The starting design is an antibody Fv directed at the molybdopterin synthase sulfur carrier subunit from Acidobacteriota, and it is not predicted to sit on this target in any definite way. All structures and effects on binding described here are computed rather than measured, and are best read as plausible estimates.

Target sequence: MRVQVLFFGVLRDLVGRASETLELDEDATVADVLEHYQSRIPKIREMLPSLALSVNQHYSGPGAVLGNGDEVALLPPVSGGACR

Starting design: VH: DVQLQESGPSLVKPSQTLSLTCSVTGDSVTSVPWSWIRKFPGNRLEYMGYVDLDGDTYYNPSLKSRISITRDTSKNQYYLDLNSVTTEDTATYYCANFNLRYWGQGTLVTVSA VL: DIVLTQSPATLSVTPGNSVSLSCRASQSVVWLLHWYQQKSHESPRLLIKYADVRASGIPSRFRGRGRGTRFRLSINSVETEDFGMYFCQQPVTLHVTFGGGTKLEIK

Predicted structure:
């Protein structure tokens, strides 16, 4: 299945884009999205405790099951200059 | 299919440097950060540190004055050097990727006179 | 540093019975707690990520739960292949830490 991942604030700079499509297995959860990014970028792993997670504009946990076409947002904490 | 393999001496004398190699296949040493972990007798696991895509390192503070993690991108290998070893450094040493999903088989290093 | 305390240190069980292993963190890790299995002469194997998400290929008899400072790993109907060491691990800090482990052994 395919999901759209949205990056806000400092995450856009760390990933290099505002959004991307990620291909996942049919049983995938938000945890699989987190794993993809934190396994590649240490700065993202440092931010995990403070990130808010959303699926289709509703706050969610890492165990939330994803469906095809879902929109997953990774929301850093608000700090000076960060977009909300 | 990512595979990691540790290699190096199984016996090191006190005060010497313990040097290990991790050979990576199925992925590049520049694609993600790569880690070293050790398991002591008695089954205690200790995270030692990593080297990242840019060659930057993180070291466990308890080891910081003695540890060095480096890489050779042409050989697709990364390395552990632990200086001034004592018998307390006797452990099984593992290489692993950053998210600790893929581990080597481990190599036992004994520090003994 | 975040200290992970596992209990019990050793758990003896007859195959077919169910068990629960405990991991307690010295400060909240929210849901950022992973579980590993290590059998004799093998490397650690990831079982559960993010407190309650089974890793790929892990049987459904393994179930994680918890949040904050208290976490559990349950194994329903233990099989002979399940005996070995179990470790919890937190990735919250760059100084990754592991629990002291629980040895699951045949009764």

Residues are numbered sequentially along each chain, not by an antibody scheme. Binder residues are marked heavy or light.

## Design 1: light V30R

Light V30 lies in CDR-L1 and, with the starting pose unresolved, has no assignable contacts. The light V30R variant shows a large gain in predicted affinity and becomes the current lead. The arginine hydrogen-bonds to the backbone of target L48, P49 and L51 and rests against P49. Its long side chain can donate hydrogen bonds to exposed carbonyls, as valine cannot, and this probably anchors the Fv.

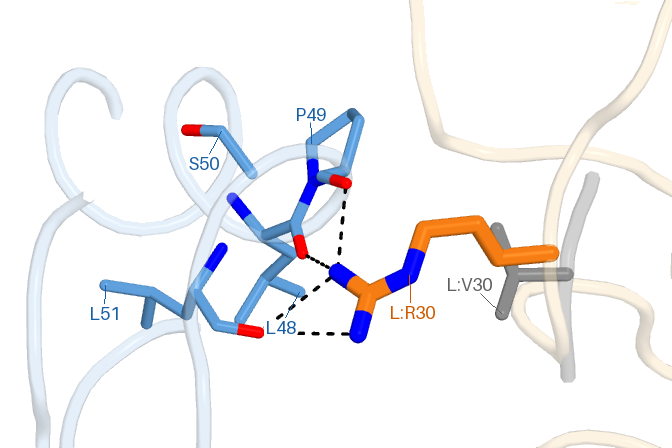
Light V30R beside target L48, P49, S50 and L51, with the old side chain in gray, the new one in orange and target residues in blue. Only one of the repeated predictions is pictured each time, with dashes for its possible hydrogen bonds; the text follows the consensus of the predictions, so the two can differ.

## Design 2: light L32Q

Light L32, also in CDR-L1, lies against target L48 and P49. Mutation to glutamine is a probable severe impairment to binding and is not kept. The Fv can no longer be placed reliably, which suggests that a polar amide is a poor partner for this nonpolar patch.

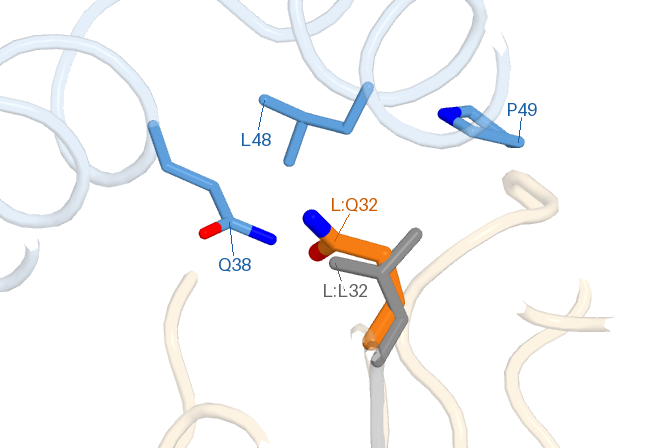
Light L32Q with target Q38, L48 and P49.

## Design 3: heavy Y50L

Heavy Y50 in CDR-H2 contacts target P42. With leucine here, the prediction is for worse binding, and the current lead stands. The leucine only grazes target R45. Nearby, heavy P33 shifts from target R40 to S39, heavy L53 reaches target R40, and heavy F98 trades target P42 and R45 for E35. Aromatic rings stack well on proline, and losing that support may let the heavy chain slip.

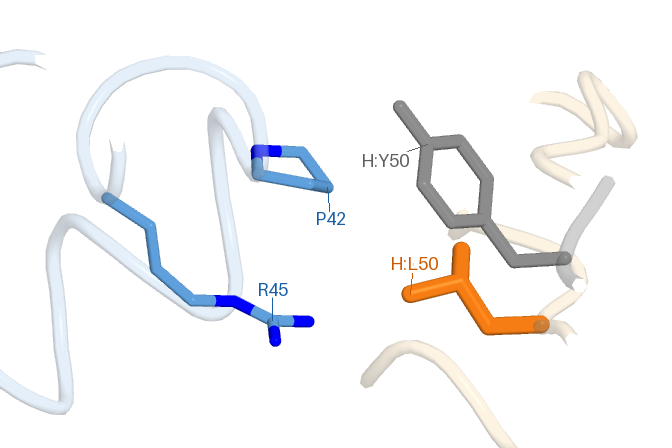
Heavy Y50L with target P42 and R45.

## Design 4: light R30I

Isoleucine replaces light R30, which touches target P49 and hydrogen-bonds to the backbone around it. Carrying light R30I, the binder is expected to bind worse than the current lead, so arginine stays. Isoleucine preserves the contact with target P49 but forms none of the hydrogen bonds, implying that packing supplies only part of the arginine's benefit.

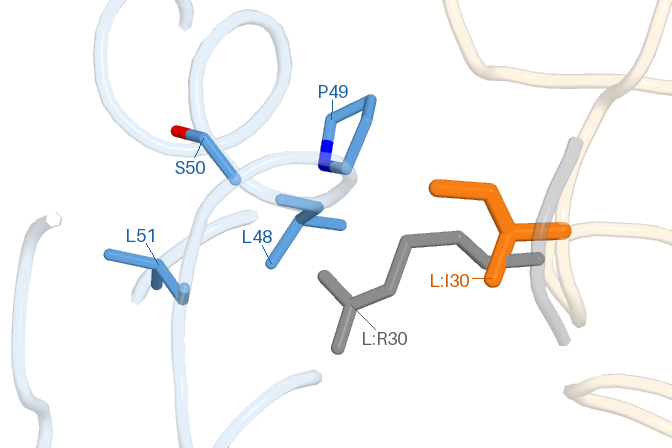
Light R30I alongside target L48 through L51.

## Design 5: light R30N

The same arginine, bonded to the backbone of target L48, P49 and L51, becomes asparagine. This variant's affinity is estimated to be lower than that of the current lead, and it is set aside. Asparagine still touches target P49 and bonds to its backbone, but the other bonds disappear, as does the contact of heavy P33 with target R40. A shorter, neutral donor apparently cannot span the same stretch of backbone.

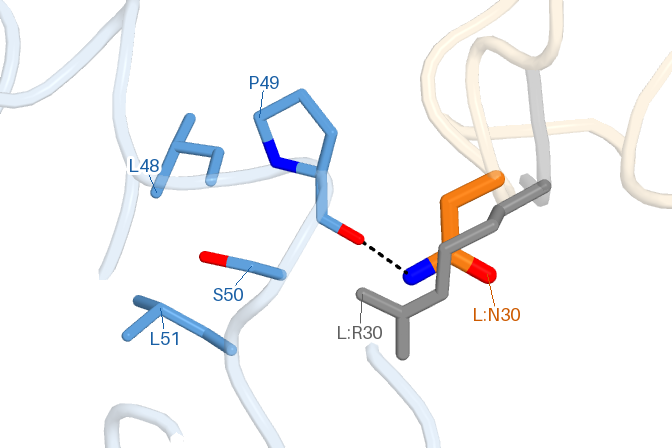
Light R30N alongside target L48 through L51.

## Design 6: light Y50F

Light Y50 in CDR-L2 sits against target A31, L34 and P62. Once phenylalanine takes its place, the binder is predicted to hold the target more loosely, so tyrosine is retained. The ring meets the same residues, leaving the loss unexplained by the contacts. Since only the hydroxyl is removed, a polar role for it is plausible.

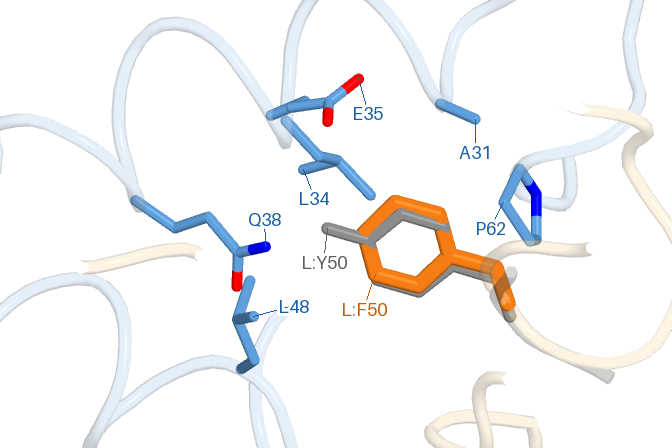
Light Y50F among target A31, L34, E35, Q38, L48 and P62.

## Design 7: light W31I

Light W31 in CDR-L1 covers target L34, L53 and P62. The light W31I variant shows a large loss of predicted affinity and is discarded. No dependable pose remains. Isoleucine is also hydrophobic, so the breadth and flatness of the indole probably matter on this surface.

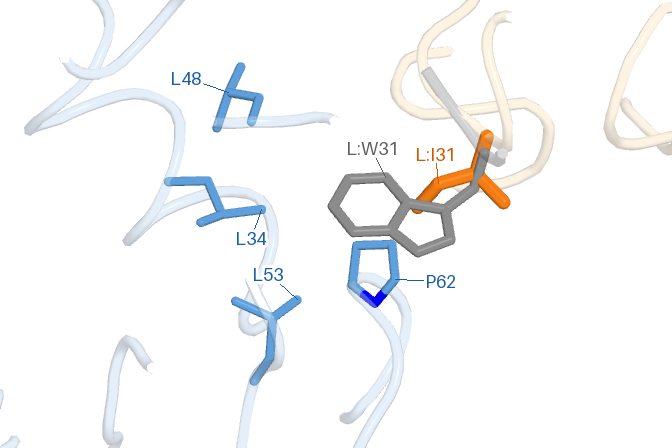
Light W31I with target L34, L48, L53 and P62.

## Design 8: light L32R

Arginine replaces light L32, the partner of target L48 and P49. The probable effect is a severe impairment of binding, and leucine stays. As with glutamine, the placement of the Fv becomes uncertain. Both results suggest a need for a nonpolar side chain, and nearby target R45 may also repel the added charge.

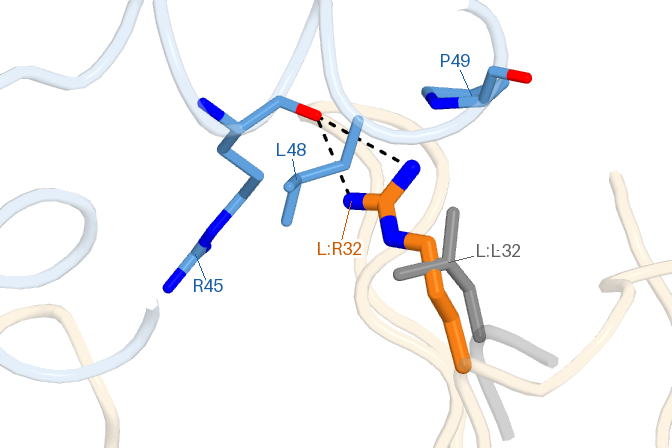
Light L32R with target R45, L48 and P49.

## Design 9: heavy F98Y

Heavy F98 in CDR-H3 nestles among target Q38, S39, P42 and R45, and its backbone hydrogen-bonds to that arginine. For heavy F98Y, the computed verdict is far worse binding, and the current lead is unchanged. The complex loses its defined arrangement, perhaps because the site offers the added hydroxyl neither room nor a partner.

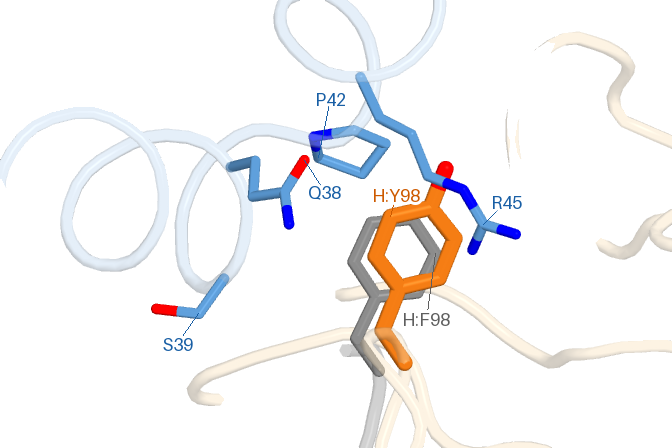
Heavy F98Y with target Q38, S39, P42 and R45.

## Design 10: heavy N99E

Heavy N99, next along CDR-H3, hydrogen-bonds to target E35 and touches target S39. With heavy N99E, the binder is modelled as binding worse than the current lead, and the mutation is dropped. Glutamate keeps the contact with target S39 but loses the hydrogen bond and brings a negative charge close to target E35. Repulsion is the likely cost.

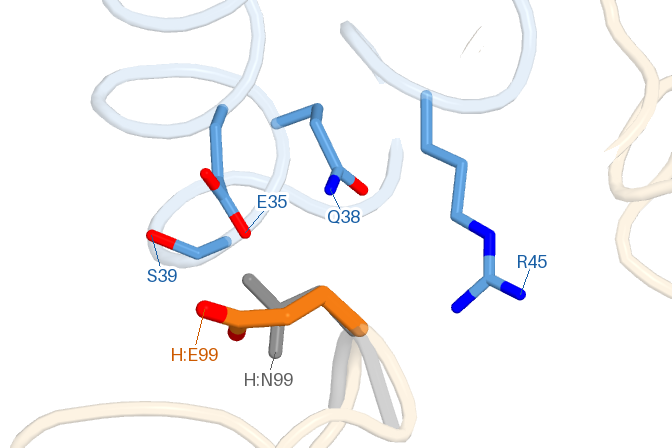
Heavy N99E with target E35, Q38, S39 and R45.

## Design 11: heavy F98I

Isoleucine replaces the heavy F98 ring that contacts target Q38, S39, P42 and R45. Estimated affinity falls below that of the current lead, which is kept. The contact with target Q38 and the backbone hydrogen bond to target R45 are lost. Heavy N99 also releases target E35 and S39, and heavy P33 releases target R40. A short, branched side chain seems to fill the site incompletely.

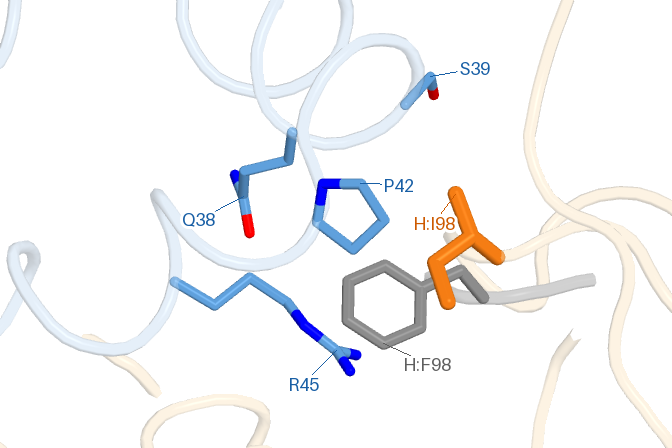
Heavy F98I with target Q38, S39, P42 and R45.

## Design 12: heavy F98M

Heavy F98, reaching from target Q38 and S39 to P42 and R45, becomes methionine. After this substitution the binder is expected to bind more loosely, so phenylalanine remains. Methionine touches only target P42 and R45, without the backbone hydrogen bond. Together with tyrosine and isoleucine, it points to a site suited to an unsubstituted aromatic ring.

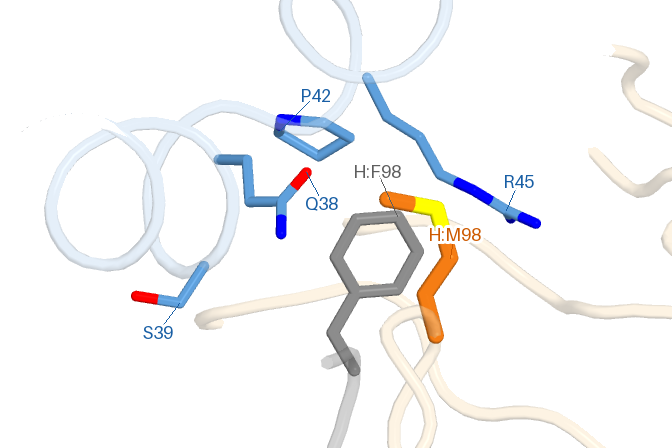
Heavy F98M with target Q38, S39, P42 and R45.

## Design 13: light P91I

Light P91 in CDR-L3 makes only glancing contact with target R45. The light P91I variant gives a large gain in predicted affinity and becomes the current lead, retaining light V30R. Isoleucine packs against target R45, and light V53 gains contact with target P62. The larger side chain probably fills a gap beside the arginine, although removing proline may also relax the loop.

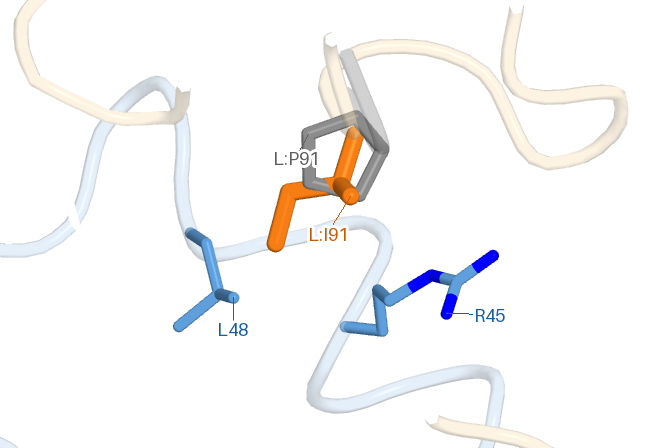
Light P91I with target R45 and L48.

## Design 14: heavy P33A

Heavy P33 in CDR-H1 rests on target R40 and P42. Mutation to alanine is a probable improvement in binding and joins light V30R and P91I in the current lead. Heavy A33 forms a backbone-to-backbone hydrogen bond with target S39, while heavy V32, D52 and L53 gain contacts with target S39, P42 and R40, respectively. In exchange, heavy N99 loses its earlier hydrogen bond to target E35 and its contact with target S39, and light R30 loses its bond to target L48. Alanine has the backbone NH that proline lacks, which may let the loop settle against the target helix.

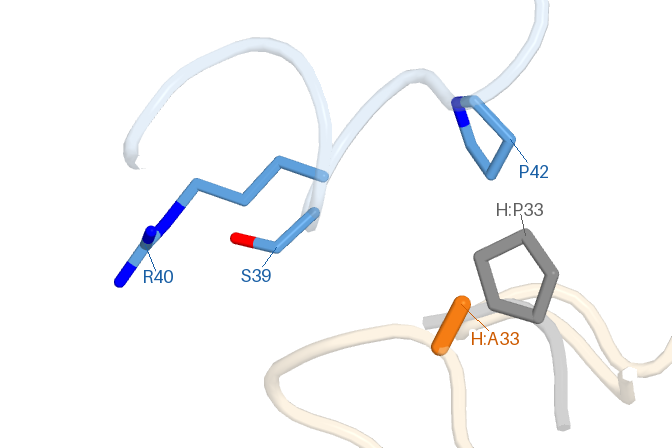
Heavy P33A with target S39, R40 and P42.

## Design 15: heavy R101K

Heavy R101 in CDR-H3 has no persistent contact with the target. For heavy R101K, the prediction is no appreciable difference, and the mutation is not carried forward. Lysine likewise makes no lasting contact, so this charge-preserving swap presumably has little to act on.

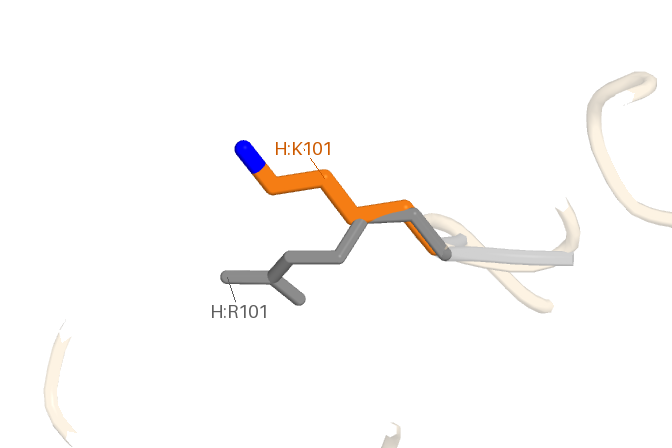
Heavy R101K, with no target residue near enough to be drawn.

## The resulting design

The best design overall is design 14, combining light V30R, light P91I and heavy P33A. It is predicted to bind far better than the starting design, with a confidently modelled interface.

Final sequence: VH: DVQLQESGPSLVKPSQTLSLTCSVTGDSVTSVAWSWIRKFPGNRLEYMGYVDLDGDTYYNPSLKSRISITRDTSKNQYYLDLNSVTTEDTATYYCANFNLRYWGQGTLVTVSA VL: DIVLTQSPATLSVTPGNSVSLSCRASQSVRWLLHWYQQKSHESPRLLIKYADVRASGIPSRFRGRGRGTRFRLSINSVETEDFGMYFCQQIVTLHVTFGGGTKLEIK

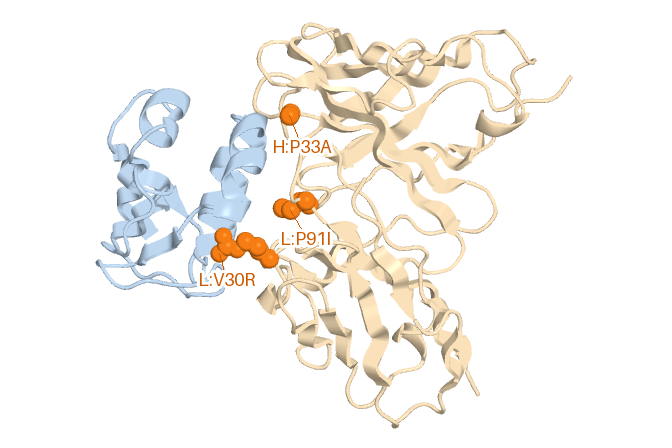
The whole final complex, with the target in pale blue, the binder in pale orange and the side chains that differ from the start as orange spheres.

## What the target wants from a binder

The predictions favor a binder that covers the largely helical face from target A31 to L53, together with the loop at target P62. In CDR-L1 they favor a long hydrogen-bond donor, arginine, at light 30 for the backbone around target P49, a broad aromatic at light 31, and nonpolar leucine at light 32. Light 91 is better with isoleucine than proline against target R45. Light 50 prefers tyrosine, which in the final complex hydrogen-bonds to target E35 and Q38. Beside it, light K49 forms salt bridges with target D32 and E35, though no mutation tests their value.

On the heavy chain, the predictions favor tyrosine at 50 and phenylalanine at 98 around target P42, alanine at 33 for backbone pairing with target S39, and neutral asparagine at 99 beside target E35. They disfavor polar or charged residues at light 32, negative charge at heavy 99, shorter side chains at light 30, an added hydroxyl at heavy 98, and aliphatic replacements for the rings at light 31, heavy 50 and heavy 98.